# Replacements in a minibinder against a predicted Ni,Fe-hydrogenase maturation factor

The target is a predicted Ni,Fe-hydrogenase maturation factor from Clostridium.

Target sequence: MKAKVIALGNILMEDDGIGIRILENIKEELTHNNVESISGETDVEYCISQVKDGDFIFIIDASYNGKVPGTITVASLQDYKCKKKYYTQHSYSFIDLIGVYYKSLTGFIIEIEAASISFKLGLSHNLQNKLKSISKDVLKNIFLRLNDRAWEEK

Starting minibinder sequence: MLEEMKRLLEEMRELARKVGKGPRLARTLVDAAQYLVRMLEKGVKPDPEEIQENADKIIKAAREEIEESGEKNIEKVFDLFKELVDLVIKELKQ

Backbone model:
């Protein structure tokens, strides 16, 4: 079993890039703890190639659910599949394909609510101002789940 | 001009498929180009100067990555992206 963090999104589309920006901030700490980081962006085929059955994964992505910008939502991969209301498809195609290719893959999706999406390199002012704190909270959530997993396996 | 943008977008998609594994820039540019085309289809009219400014930043950043890559097909995708952006800006200024 290997733990992996996969960031999705398009950095040319403002807050759609938030997962990528978070991964950039937490990558060093992940490496220090033997957690692989994967900048998947919008490339579903690449993301599939980086994952093996039995891996424990975290997906970091933007969400567009009308919540306060920067709100972090964490759901298990199984719970997430049951709540499909998503109409923009690129971010969630990877999760659907995981279910087709793998039976033992477990993990979580961590969503960060976008403030705005537009043709712009870089985050909105809102998310840029919150980026450091969001990155710390995402990292905390990842390690909380990794610690829970390690305790259960003992 | 919208039909021409759609033809450029489809050509970009075909070239991006040929890039395969490796630089993911081609897919990112295609997705950004698709956004611009869909925006115009829906009648959304952003400020053309903002589009140009952001395109200039993207073009500068992409050129640096292309120089490191050496990949010919991504250069073609990049050139088509620039052409598509020019058409979008022309459409917005009408």
């Amino acid at each position: 079993m290997k733990a992996k963090v996969i960031a999705l999104g398009n950095i040319l589309m403002e807050d759609d890039g938030i997962g990528i920006r978070i991964l950039e901030n937490i990558k060093e700490e992940l490496t220090h703890n033997n957690v692989e980081s994967i900048s998947g962006e919008t490339d579903v085929e690449y993301c599939i190639s980086q994952v093996k059955d039995g891996d424990f994964i975290f997906i970091i992505d933007a969400s567009y659910n009308g919540k306060v910008p920067g709100t972090i939502t964490v759901a298990s991969l199984q719970d997430y599949k049951c709540k499909k209301k998503y109409y923009t498809q690129h971010s969630y195609s990877f999760i659907d394909l995981i279910g087709v290719y793998y039976k033992s893959l477990t993990g979580f999706i961590i969503e960060i609510e976008a403030a705005s999406i537009s043709f712009k390199l870089g985050l909105s002012h809102n998310l840029q101002n919150k980026l450091k704190s969001i990155s710390k909270d995402v990292l905390k959530n990842i390690f909380l789940r990794l610690n829970d997993r390690a305790w259960e396996e003992k | 001009m919208l039909e021409e943008m759609k033809r450029l977008l489809e050509e970009m998609r075909e070239l991006a498929r040929k890039v395969g594994k490796g630089p993911r820039l081609a897919r990112t540019l295609v997705d950004a180009a698709q956004y611009l085309v869909r925006m115009l289809e829906k009648g959304v009219k952003p400020d053309p100067e903002e589009i140009q400014e952001n395109a200039d930043k993207i073009i500068k950043a992409a050129r640096e990555e292309i120089e490191e890559s050496g990949e010919k097909n991504i250069e073609k995708v990049f050139d088509l992206f620039k052409e598509l952006v020019d058409l979008v800006i022309k459409e917005l200024k009408q």

All structures and binding effects described here are computed, not measured.

## A32E/I58L/A61F

Binder residues A32 in helix 2 and I58 in helix 3 rest against target L12 and F119, while binder A61 grazes target L121. After A32E/I58L/A61F, the binder shows a large predicted loss in affinity relative to the starting design, which remains the baseline. No reliable binding geometry emerges. Burying glutamate among hydrophobic groups may be costly, but its effect is not isolated.

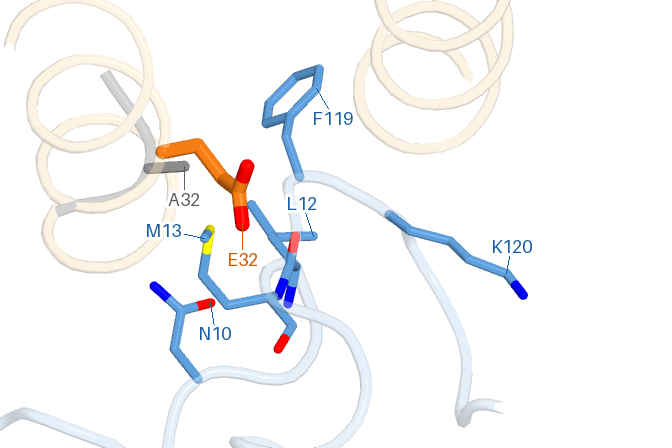
A32E overlaid on the earlier pose, with the old side chain gray, the new one orange and target residues, including L12 and F119, blue. The close-ups each come from a single predicted structure, whose polar contacts are dashed; the text goes by what most predictions agree on, which may be fewer bonds.

## L36V/I51D

Binder L36 in helix 2 and I51 in helix 3 both contact target F119. Relative to the baseline, L36V/I51D is predicted to strongly disfavor complex formation, and the binder cannot be placed with confidence. Shortening one side chain and charging the other plausibly spoils the ring's nonpolar surroundings.

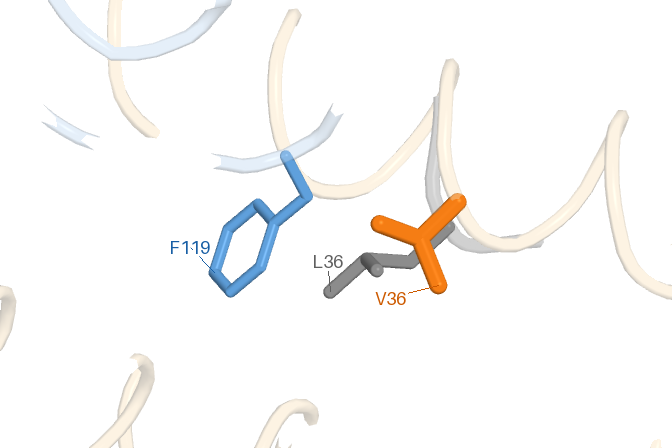
L36V overlaid on the earlier pose, beside target F119.

## F81Y

Binder F81 reaches target F119 from helix 4. The prediction places F81Y far below the baseline, without a dependable pose. Tyrosine adds only a hydroxyl, which suggests that this site lacks either room or a hydrogen-bond partner for it.

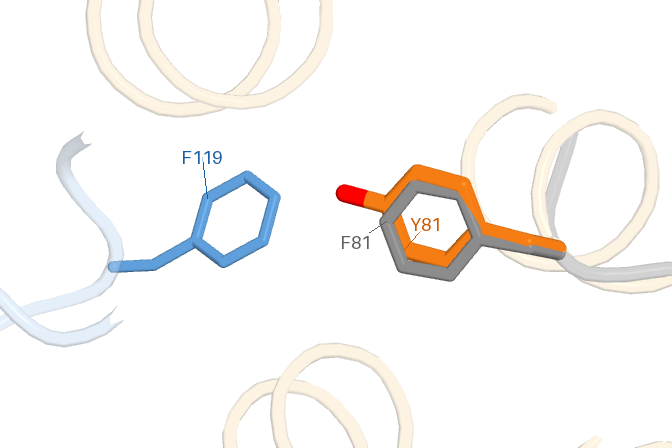
F81Y overlaid on the earlier pose, beside target F119.

## L29K/L36F

In binder helix 2, L29 brushes target L12, and L36 lies against target F119. Introducing L29K/L36F sharply decreases computed affinity and leaves the binding geometry uncertain. Lysine may bring charge into a nonpolar region, or phenylalanine may crowd F119.

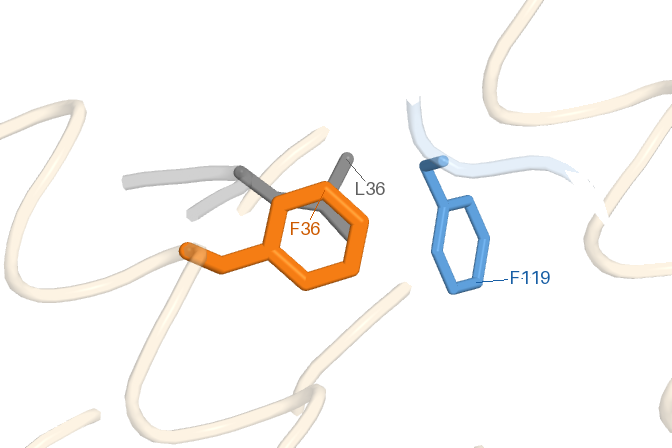
L36F beside target F119.

## T28N/Y35F

Binder T28, in helix 2, contacts target L12 and makes a backbone hydrogen bond with N10. Further along, Y35 lies against target M13, S118 and F119. Predicted affinity for the T28N/Y35F variant goes up, and it becomes the baseline.

Both new residues keep the old contacts, and N28 adds packing against target N10 and a hydrogen bond to E41. An amide, which both donates and accepts hydrogen bonds, may suit this polar patch, although the pair cannot show which replacement matters.

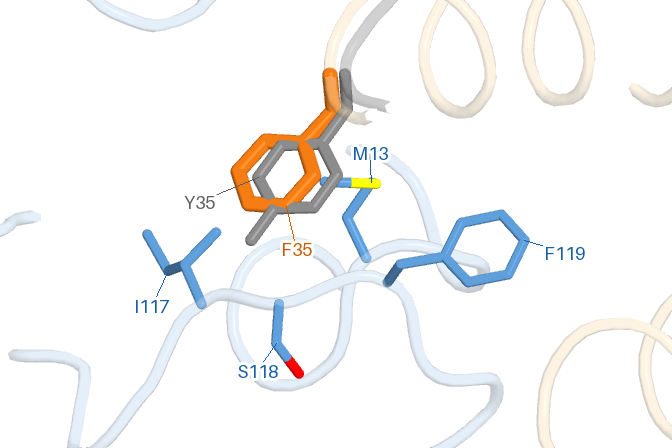
Y35F with target M13, I117, S118 and F119.

## R24K/D31N/Q34L

Along binder helix 2, R24 forms a salt bridge with target E41, D31 hydrogen-bonds to target T42, and Q34 just reaches target H90. After R24K/D31N/Q34L, the binder shows a large loss in modelled affinity.

N31 keeps the hydrogen bond, but K24 hardly meets E41 and L34 has no lasting partner. The binder also shifts, separating its F35 from target F119. The lost salt bridge and the shift may both contribute.

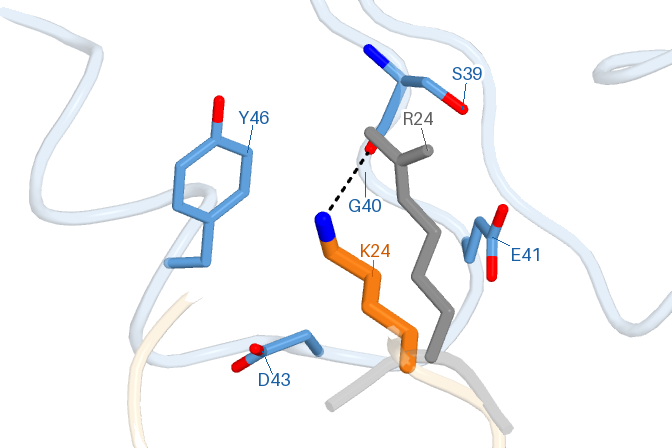
R24K with target E41, D43 and Y46.

## R24K/R27K/R38N

Binder R24 and R27 form salt bridges with target E41 and D43 respectively, while R38, also in helix 2, has no persistent contact. Relative to the baseline, R24K/R27K/R38N is predicted to favor complex formation, and all three replacements are carried forward.

K24 lies along target G40, E41, D43 and Y46, K27 keeps the salt bridge, and N38 remains unengaged. Binder N28 gains a hydrogen bond to target T42, while binder D31 switches from T42 to N10, near the like charge of target D16. Lysine at position 24 thus appears in both a loss and a gain, so the accompanying replacements probably matter.

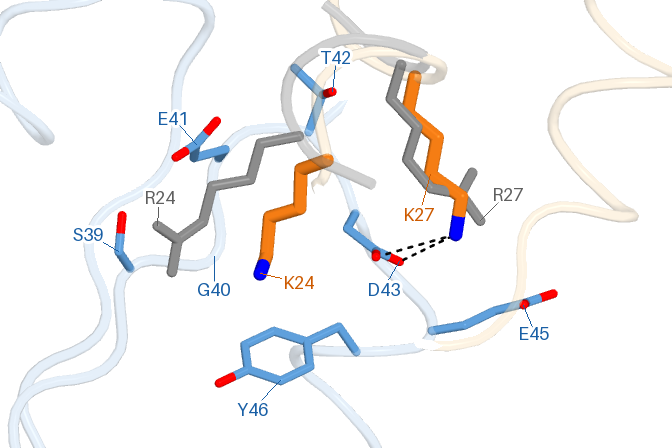
R24K and R27K with target G40, E41, D43 and Y46.

## I51F

Binder I51 contacts target F119 from helix 3. The calculation places I51F above the baseline, and the replacement is kept.

F51 also meets F119. Binder I58 gains contacts with target K120 and L121, while binder L29 and A32 lose target L12, and binder F35 loses F119. The larger aromatic side chain may enclose F119 well enough to outweigh those losses.

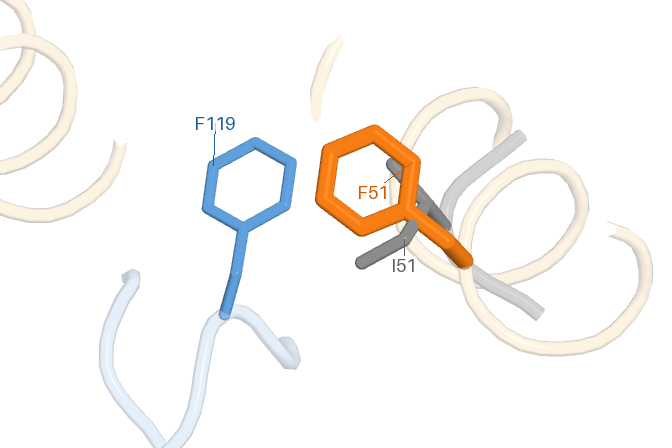
I51F beside target F119.

## K27L/D31T/F51I

Binder K27 pairs with target D43 and makes a backbone hydrogen bond with T42. Binder D31 bonds to target N10, and F51 contacts target F119. Introducing K27L/D31T/F51I decreases predicted affinity.

L27 touches D43 without a salt bridge, T31 only skims N10 and T42, and I51 still meets F119. Hydrogen bonds involving the backbone are also lost from binder K24 to target S39 and from binder N28 to T42. Undoing I51F could explain the decline, as could the thinner polar network.

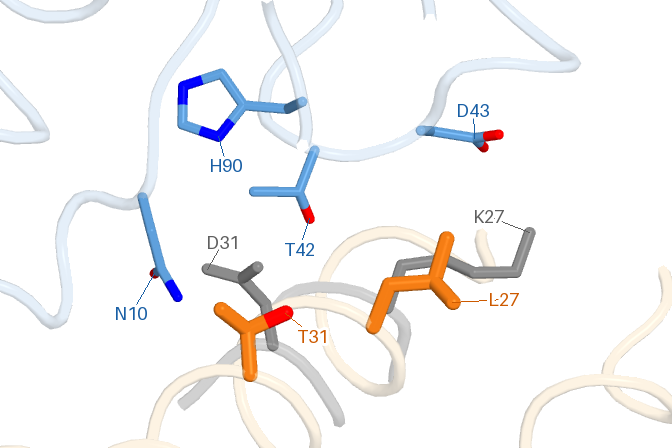
D31T and K27L with target N10, T42 and D43.

## D31E/M39R/V44I

Binder D31 contacts target N10 and T42 near D16, whereas binder M39 in helix 2 and V44 in the following loop have no regular target partner. Predicted affinity for D31E/M39R/V44I stays about the same, so the baseline stands.

The longer E31 keeps those contacts, reaches target M13 and hydrogen-bonds to H90, but remains near D16. The extra contacts bring no evident benefit.

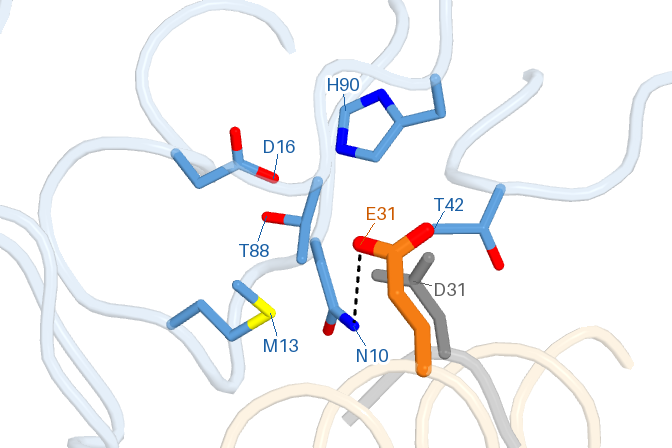
D31E with target N10, M13, D16 and H90.

## K27E/K57E

Binder K27 forms the salt bridge to target D43, and K57 in helix 3 lightly touches target L121. After K27E/K57E, the binder shows approximate parity in predicted affinity, and the baseline is retained.

E27 keeps the backbone hydrogen bond with target T42 and still lies against D43, while E57 remains peripheral. Tolerance of the charge reversal suggests that this salt bridge contributes little.

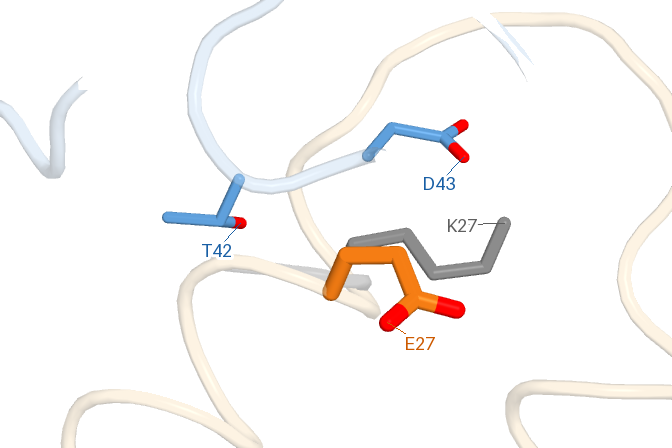
K27E with target T42 and D43.

## V44I/F51N

Binder loop residue V44 has no stable target contact, while F51 rests against target F119. Relative to the baseline, V44I/F51N is expected to disfavor complex formation. I44 remains unengaged and N51 scarcely reaches F119, so exchanging a broad nonpolar surface for a small amide is the likelier cause.

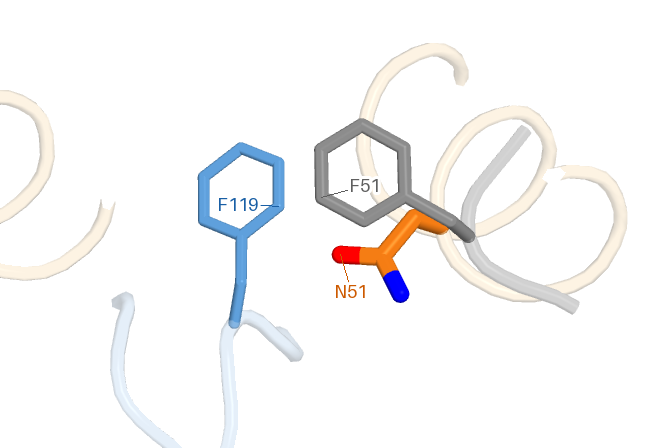
F51N beside target F119.

## F35Y

In the present baseline, binder F35 contacts target M13 and Y87. The prediction places the reversion F35Y about level with the baseline, and F35 stays. Y35 keeps both partners, so the hydroxyl seems unimportant here. This points to T28N as the source of the earlier paired gain, although the surrounding design has since changed.

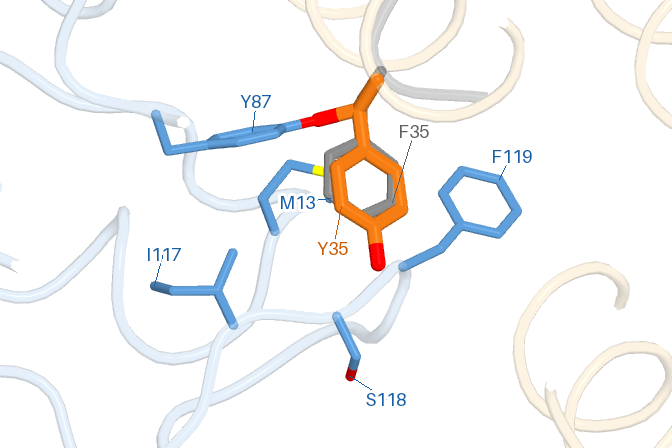
F35Y with target M13 and Y87.

## N54Y/A55I/V85I

Binder N54, in helix 3, hydrogen-bonds to the backbone of target F119 and contacts K120. Binder A55 beside it and V85 in helix 4 only graze F119. Introducing N54Y/A55I/V85I greatly decreases computed affinity.

Y54 bonds instead to the backbone of target L12 and lies against F119, K120 and L121, while neither isoleucine holds a target contact. Binder A32 and I58 both lose F119, suggesting that the added bulk disturbs the seating of that ring.

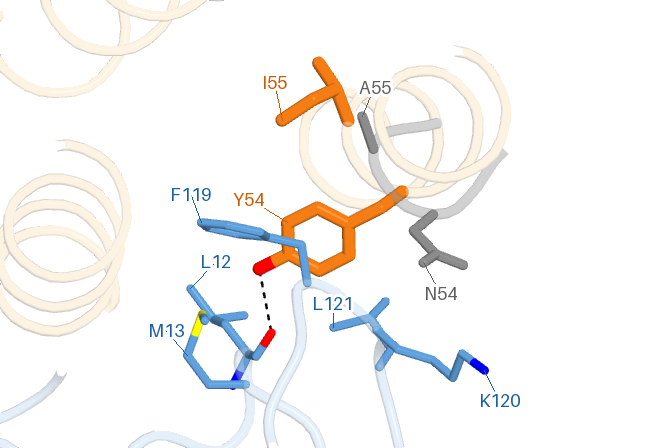
N54Y and A55I with target L12, F119, K120 and L121.

## N28H/L36F/I58L

Binder N28 hydrogen-bonds with target N10, E41 and T42, while binder L36 and I58 both adjoin target F119. Predicted affinity for N28H/L36F/I58L goes down steeply, and no trustworthy pose results. Histidine may fit the polar network poorly, but L36F and I58L each appeared in an earlier large loss, so any of the three could be responsible.

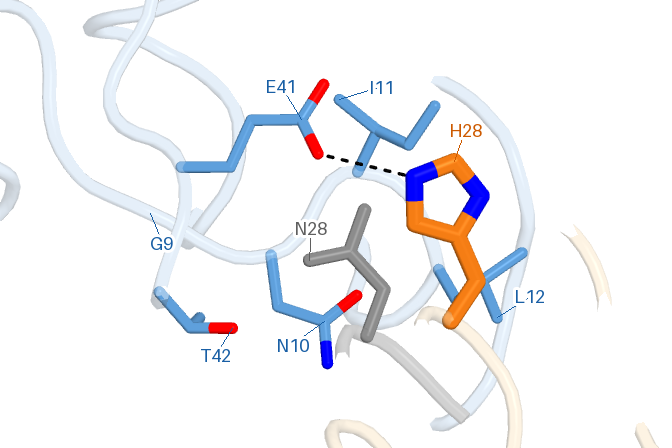
N28H with target N10, L12, E41 and T42.

## I58Y

Binder I58 sits among target L12, F119, K120 and L121. After I58Y, the binder shows a large predicted loss in affinity. Y58 retains all these partners except K120, and F119 trades its contact with binder A32 for one with A55. The rigid, hydroxyl-bearing ring probably fits this space less well than a compact aliphatic group.

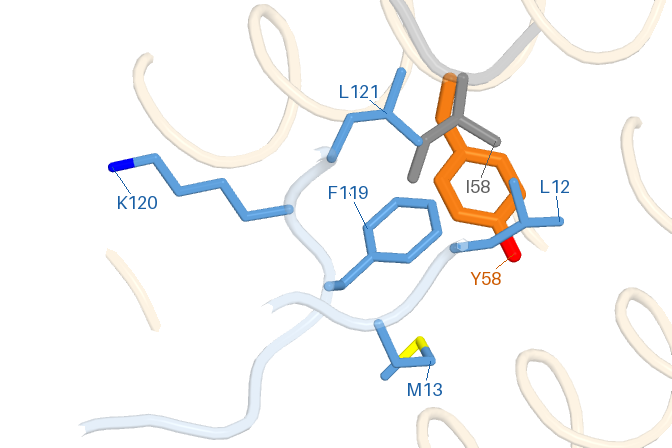
I58Y with target L12, F119, K120 and L121.

## N73Y

Binder N73, in helix 4, makes no sustained contact with the target. In the prediction, N73Y seems to leave complex formation essentially unaffected, and it is not adopted. Y73 is equally uninvolved. Binder K24 loses its hydrogen bond to the backbone of target S39, which suggests that this bond is dispensable.

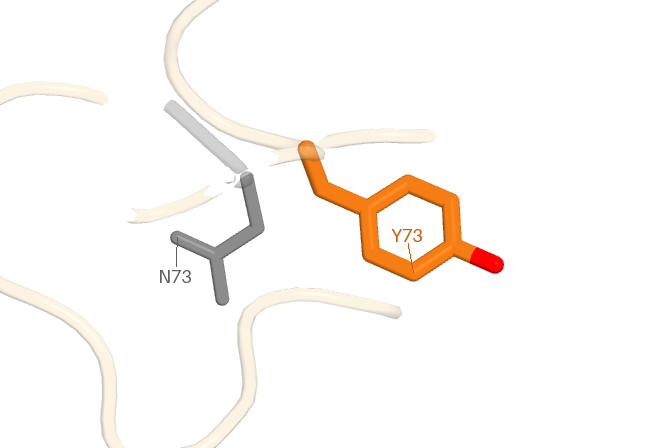
N73Y, with no target residue near enough to draw.

## F35L/N38R

In binder helix 2, F35 contacts target M13 and Y87, and N38 brushes the same tyrosine. The calculation places F35L/N38R below the baseline.

L35 keeps both partners and adds target T88, R38 finds no consistent contact, and binder I58 loses target L121. Since phenylalanine and tyrosine both serve at position 35, a flat ring may be preferred, though a cost from R38 cannot be excluded.

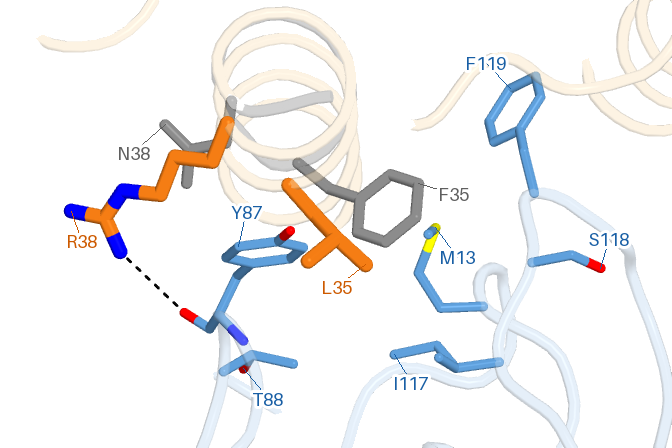
F35L and N38R with target M13, Y87 and T88.

## R24K/R27K/T28N/Y35F/R38N/I51F

The best design combines these six replacements. Its predicted binding is far better than that of the starting design, and its interface is modelled with confidence.

Final sequence: MLEEMKRLLEEMRELARKVGKGPKLAKNLVDAAQFLVNMLEKGVKPDPEEFQENADKIIKAAREEIEESGEKNIEKVFDLFKELVDLVIKELKQ

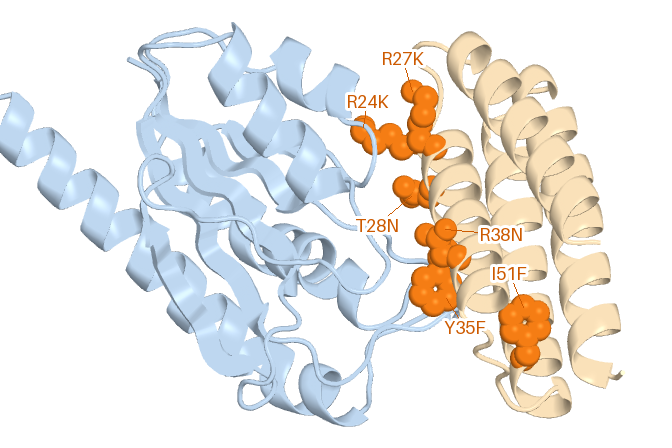
The whole final complex, with the target pale blue, the binder pale orange and side chains that differ from the start as orange spheres.

The predictions favor a closely fitted, nonpolar pocket around target F119, built from binder A32, L36, F51, I58 and F81, with N54 bonding to the target backbone. Position 51 does better with phenylalanine than with isoleucine, whereas tyrosine at 58 or 81 is enough to cause a large predicted loss. Variants that bring charge into the pocket, resize L36 or enlarge positions 54 and 55 also fare badly, although those replacements are seen only in combination.

Along binder helix 2, the predictions favor asparagine at 28 to hydrogen-bond with target N10, E41 and T42, and probably an aromatic ring at 35 against target M13 and Y87. Position 31 accepts aspartate or glutamate, and lysines at 24 and 27 work in company with N38, though the charge at 27 appears optional. Replacements outside the interface, such as N73Y, offer little. Above all, the predictions argue against adding polarity to the pocket around target F119, or crowding it anywhere but at position 51.